# Refining a nanobody against a Colwellia STAS/SEC14 domain protein

The target is a STAS/SEC14 domain-containing protein from Colwellia, and the binder is a 114-residue nanobody.

Target sequence: MESHGNYKIELVRNVVHIYPSGGFNEQGVQQLNEEIVKIAPLKIAWALLAHPQDSAGLTPEAVDEIVKFFNYISTLNCVAVGIEVSSTWQGILEKSIVGNVNIPVYINNDLSSFEHLIMQKLDRAK

Starting nanobody: QVQLVESGGGLVQVGGSLRLSCVVSGSDFSVKIVGWYRQAPGKRREMVADINPIDDIKYAGSVKGRFTISRDNAKKTSYLQMNNVKPEDTGVYYCRLSGVSSYWGQGTQVTVSS

Computed backbone of the complex, before any changes:
């Protein structure tokens, strides 16, 4: 099965930012997840901040992959995840992710509502 | 396609040493957990050792101090150095690549003889 999904990724201090666009299948999510682990500063506290565009959707398998991945990176010094999404996606992602992941996952369309919480988590993990 | 190929198994005398290798292809080796498991006849497959991307290592109590796991990300290879082997170390040794999804090799037989 071919991977689907476009993304940009960058590291800003201890925060890995991803900018996914288009639809993602399970293989596309796996490819993105591998790139996140490659760039992240795994030996110190870090956080993941996603800025997805386009609501082309995620397959159920891709959502399952995301949950497993967030739990995996929690073992690699990731202390929090933020997802900046429209209100349409917020409810879907909250049902699928929050409660199933063992680190804080903040999901909101307003980055300012949770960005400081991520920074607090990074500071406290020092 | 992810493939794991174990090698280095064979016959070894009690108290001796053996080094197993696992070569991985088709996956980004450096971002995964690499582990070694073994299965003796009539027993369940058990963890022997694993190592994660930040070099946190875990050993089964029965092998701690005698076995050493390592990895070489450039060669996409994990090694299991088995020292001071005992009869209970006899079994098929499997390499595992994990983290999110799990992948297994075909196994390599280790037989400890007196």

Residues are numbered sequentially along each chain, not by an antibody scheme. All structures and outcomes are computed, so statements about binding describe a modelled interface that no experiment has tested.

The largely helical target site has a charged patch at E34 and K38, an aromatic pair at F69 and Y72, and two loop leucines, L42 and L76. The nanobody's CDR1 covers the charged patch, CDR2 meets the leucines, and CDR3 rests against the aromatics. Each variant is made from, and compared with, the best design so far, called the incumbent.

## 1. S27A and V100I

S27A with V100I is predicted to improve binding. The valine lies against target K68, F69 and Y72. Isoleucine, one carbon larger, keeps both aromatics and exchanges K68 for target Q30, N33 and E34. Position 27 loses a faint contact with E34, while binder K32 stops packing against that glutamate but retains their salt bridge. Broader packing by I100 is the likely gain, though it is not isolated. Both substitutions are carried forward.

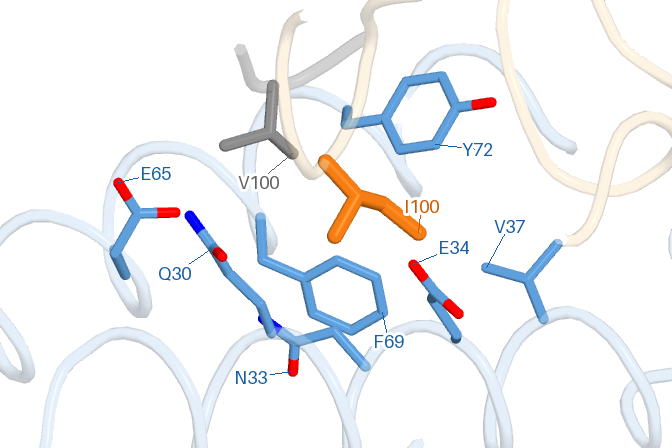
V100I near target Q30, N33, E34, F69 and Y72, with the old side chain gray, the new one orange and target residues blue. These views use one predicted model apiece and draw its polar contacts as dashes; the text follows the consensus of the predictions, so the two can differ.

## 2. D28G and V31I

The calculation strongly disfavors D28G with V31I. Aspartate forms a salt bridge with target K38, although it also sits near the like charge of E34. Glycine gives up these contacts and may loosen the loop. I31 simply repeats valine's contacts, offering no evident compensation. The incumbent stays.

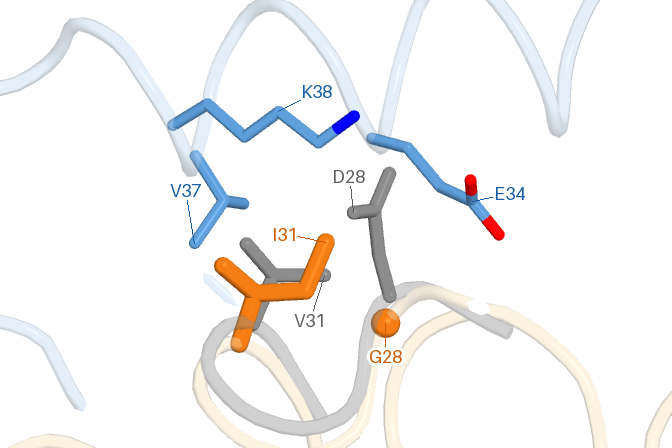
D28G and V31I beside target E34, V37 and K38.

## 3. I54L and S101Y

Together, I54L and S101Y are expected to hurt greatly. In the incumbent, I54 nestles against target L42 and L76, while S101 only grazes target Q30 and E34. The variant cannot be placed reliably, so contacts cannot tell us whether leucine's different branching or tyrosine's bulk is responsible. Neither is kept.

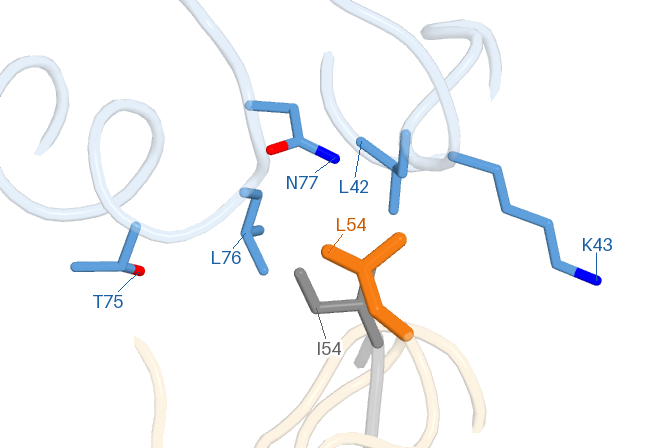
I54L among target L42, K43, T75, L76 and N77.

## 4. K32A and N52H

Combining K32A and N52H is predicted to impair binding severely. Alanine cannot make lysine's salt bridge to target E34, and histidine puts a ring where asparagine touches target L76. Either could matter, but the variant has no dependable binding geometry to inspect, and it is dropped.

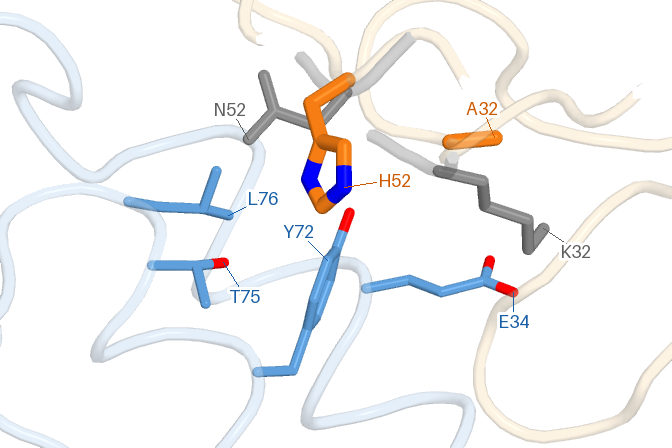
K32A and N52H laid onto the incumbent's pose, near target E34, Y72, T75 and L76.

## 5. D28Y and S101N

D28Y plus S101N is disfavored by the calculation. Tyrosine lies against target E34 and K38 and hydrogen-bonds to E35, but the K38 salt bridge is gone. N101 remains as peripheral as serine, and binder N52 loses contact with target L76. The new interactions apparently fall short of the losses, so the incumbent stands.

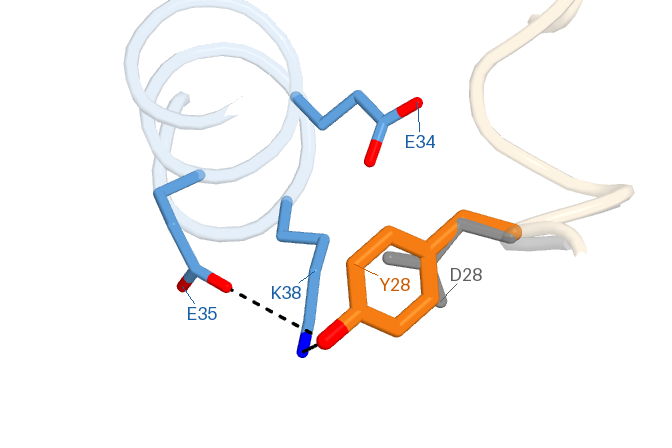
D28Y with target E34, E35 and K38.

## 6. G99A and S101T

G99A and S101T are expected to hurt badly and are discarded. Binder G99 only brushes target Y72, as S101 does target Q30 and E34, and the variant's placement is uncertain. These faint contacts do not explain so large a loss.

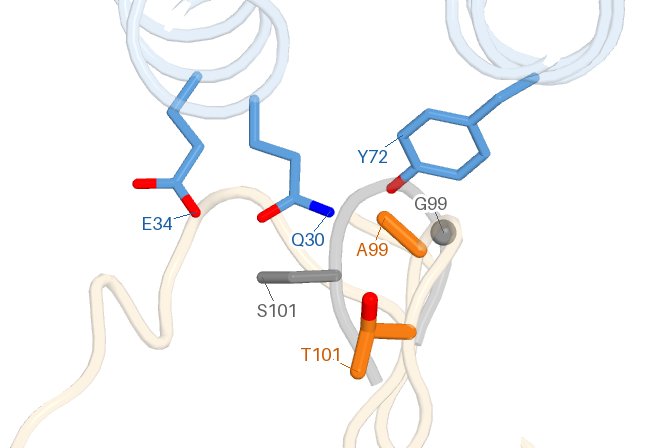
G99A and S101T near target Q30, E34 and Y72.

## 7. D28F and I100L

The pairing of D28F and I100L is strongly disfavored by the calculation. Phenylalanine touches target E34 and K38 but cannot form a salt bridge. Leucine keeps target E34, F69 and Y72 while losing Q30 and N33. Because leucine and isoleucine are isomers, this suggests that shape matters as well as size at position 100. The incumbent is retained.

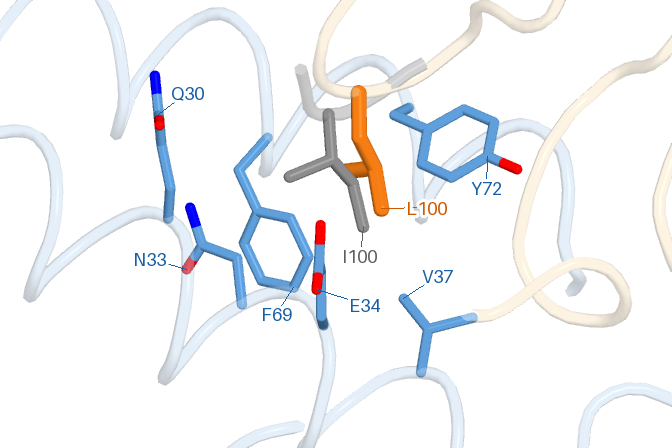
I100L against target Q30, N33, E34, F69 and Y72.

## 8. P53M and I100N

With P53M and I100N, predicted binding is greatly impaired, and no trustworthy pose emerges. Methionine replaces a rigid proline seated on target Y72 and L76. Asparagine puts a polar amide where isoleucine covers the target aromatics. Both plausibly disturb hydrophobic packing, and neither is adopted.

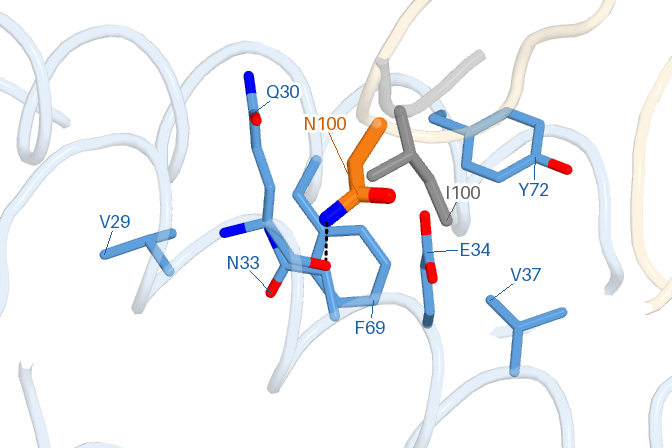
I100N near target Q30, N33, E34, F69 and Y72.

## 9. K32Y and P53F

The calculation heavily disfavors K32Y with P53F. Tyrosine removes the charge that pairs with target E34, and phenylalanine may be too large for proline's place against target Y72 and L76. Without a reliable model of the complex, both explanations remain tentative. The incumbent holds.

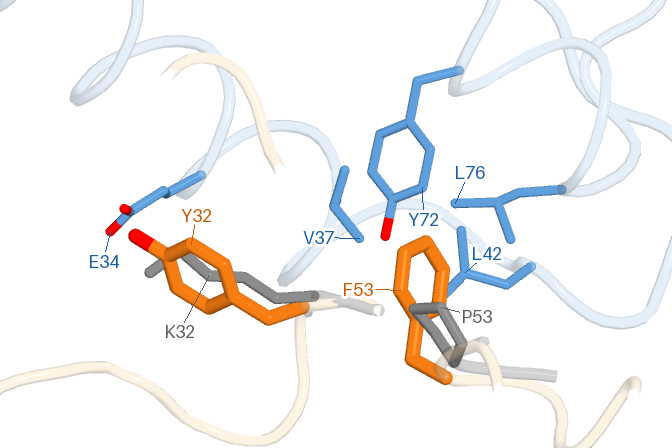
K32Y and P53F overlaid on the incumbent's pose, with target E34, V37, L42, Y72 and L76.

## 10. P53F and D56N

P53F, now paired with D56N, is expected to hurt severely and is set aside. The binding mode is again unresolved. Since binder D56 scarcely reaches target T75, suspicion falls on losing the proline, though losing the charge could contribute.

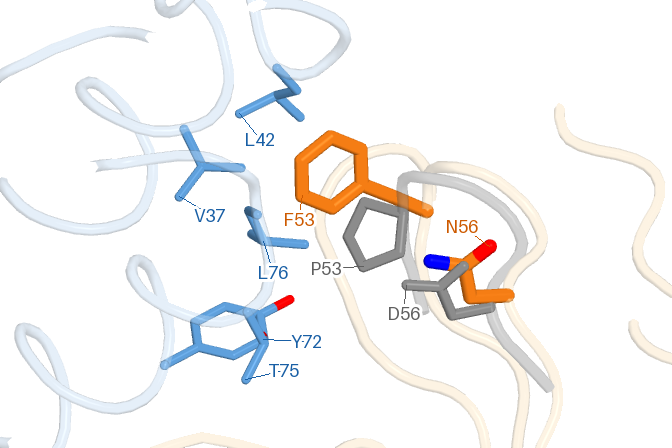
P53F and D56N overlaid on the incumbent's pose, beside target Y72, T75 and L76.

## 11. V31I and D56L

V31I with D56L is predicted to impair binding. Like valine, I31 contacts target E34, V37 and K38 and makes a backbone hydrogen bond to target Y72. Position 56 loses its marginal contact with target T75. These small differences leave the outcome unexplained, and the incumbent remains.

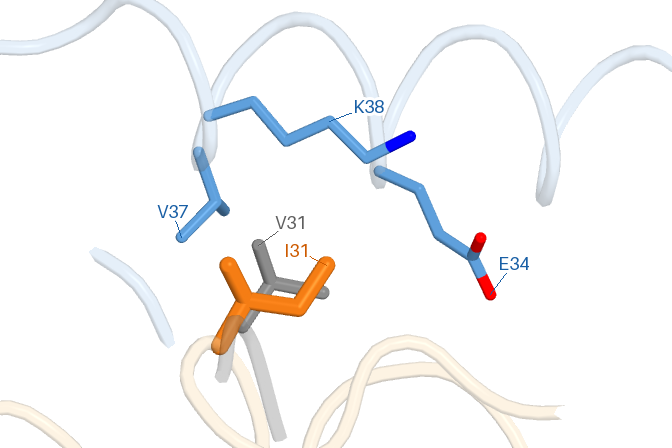
V31I against target E34, V37 and K38.

## 12. N52D and I100A

N52D and I100A are strongly disfavored by the calculation, which finds no convincing pose. Alanine is probably too short to span the target surface from Q30 to Y72 as isoleucine does, and aspartate brings a charge next to hydrophobic target L76. Both are dropped.

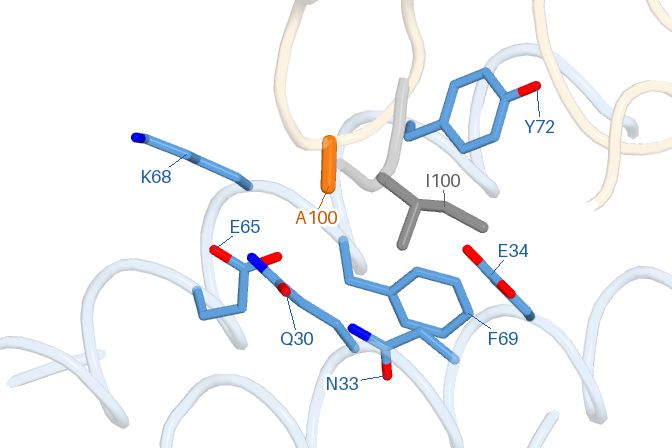
I100A facing target Q30, N33, E34, F69 and Y72.

## 13. I33T and S102D

The calculation favors I33T with S102D. Binder position 33 trades packing against target Y72 for a backbone hydrogen bond to it, and binder N52 gains a hydrogen bond to the backbone of target T75. The smaller threonine may let the loops settle more closely. Position 102 makes no lasting target contact before or after, but an indirect contribution is possible. This variant becomes the incumbent.

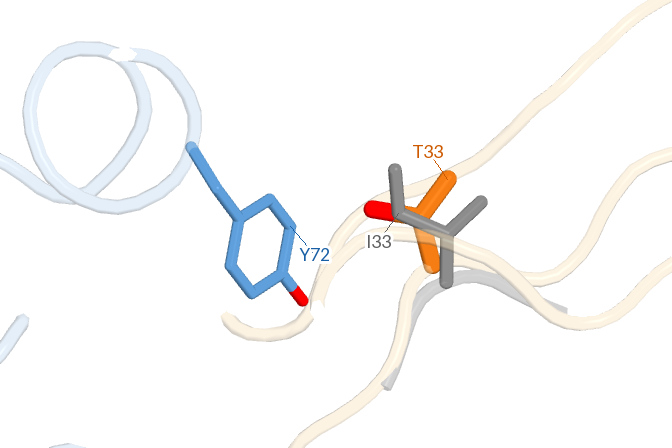
I33T beside target Y72.

## 14. T33W and I54M

Introducing T33W and I54M is predicted to impair binding sharply. Tryptophan could crowd the spot where T33 bonds to target Y72, while flexible methionine may fit target L42 and L76 less well than isoleucine. The pose is too uncertain to distinguish these possibilities, and neither substitution is kept.

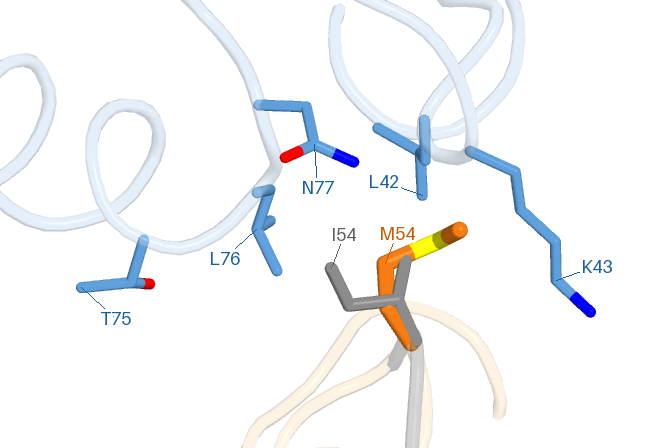
I54M laid onto the incumbent's pose, among target L42, K43, T75, L76 and N77.

## 15. I54V and I100V

I54V and I100V, each removing one carbon, are expected to hurt. V54 still reaches target L42 and L76. V100 keeps target N33, E34 and Y72 but loses Q30 and F69, which again suggests that isoleucine's reach is useful. The incumbent keeps both isoleucines.

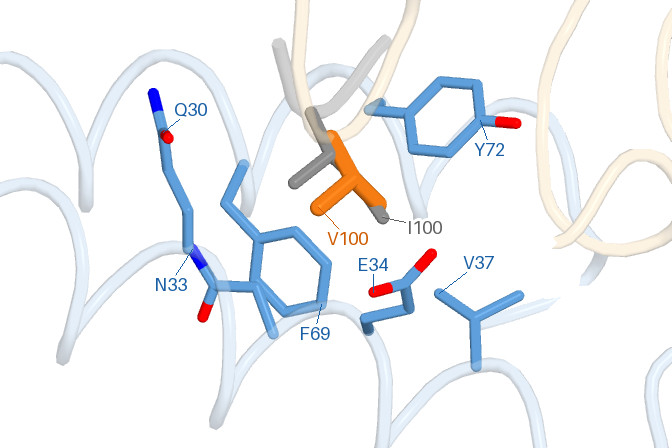
I100V with target Q30, N33, E34, F69 and Y72.

## 16. D28N and G99M

D28N with G99M leaves predicted binding about the same. Asparagine loses the salt bridge to target K38 but also removes the like charge near target E34. Where glycine only skimmed target Y72, methionine covers N33, E34, F69 and Y72. Binder I100 gains target K68 and gives up Q30, N33 and E34. Gains and losses seem to cancel, and the incumbent is unchanged.

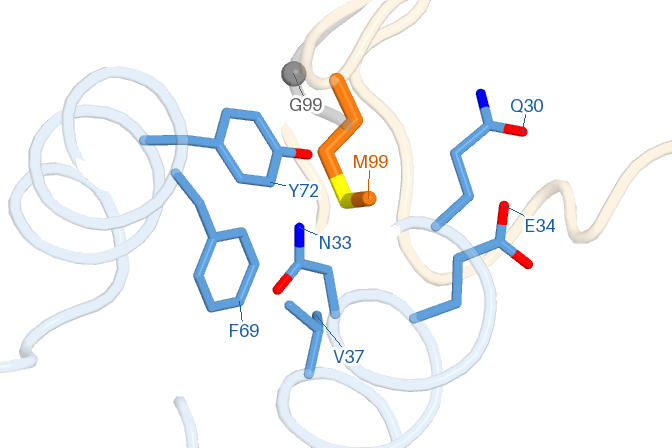
G99M near target N33, E34, F69 and Y72.

## The final design

The best design is variant 13, carrying S27A, I33T, V100I and S102D. The calculation strongly favors it over the starting nanobody and models its interface with confidence.

Final nanobody: QVQLVESGGGLVQVGGSLRLSCVVSGADFSVKTVGWYRQAPGKRREMVADINPIDDIKYAGSVKGRFTISRDNAKKTSYLQMNNVKPEDTGVYYCRLSGISDYWGQGTQVTVSS

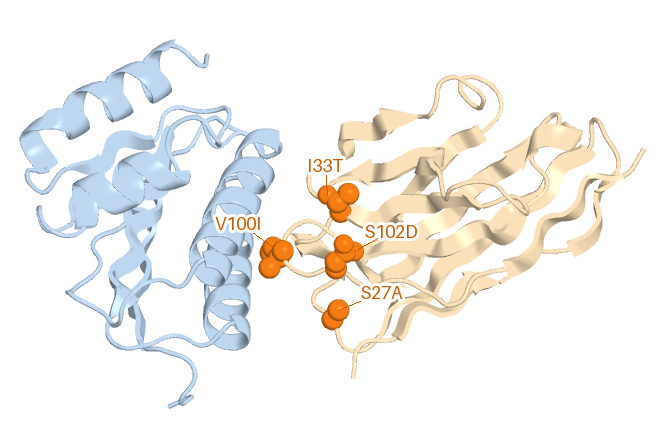
The final complex, with the target pale blue, the nanobody pale orange and side chains that differ from the start as orange spheres.

## What this target wants from a binder

Because substitutions come in pairs, preferences at single positions are inferences. In CDR3, the predictions favor isoleucine at 100, spanning target Q30, N33, E34, F69 and Y72. Variants with smaller, polar or differently branched residues there all fare worse.

In CDR1, they favor compact side chains at V31 and T33, both with backbone hydrogen bonds to target Y72, and a positive K32 opposite target E34. Binder D28 pairs with target K38, though asparagine is tolerated alongside G99M.

In CDR2, they favor a neutral amide at N52 bonding to the backbone of target T75, a rigid P53 against target Y72 and L76, and a branched, hydrophobic I54 against target L42 and L76.

The predictions argue against replacing binder P53, removing the K32 charge or shortening I100. They also discourage adding aromatic bulk at this interface, since every variant that introduces an aromatic ring is disfavored.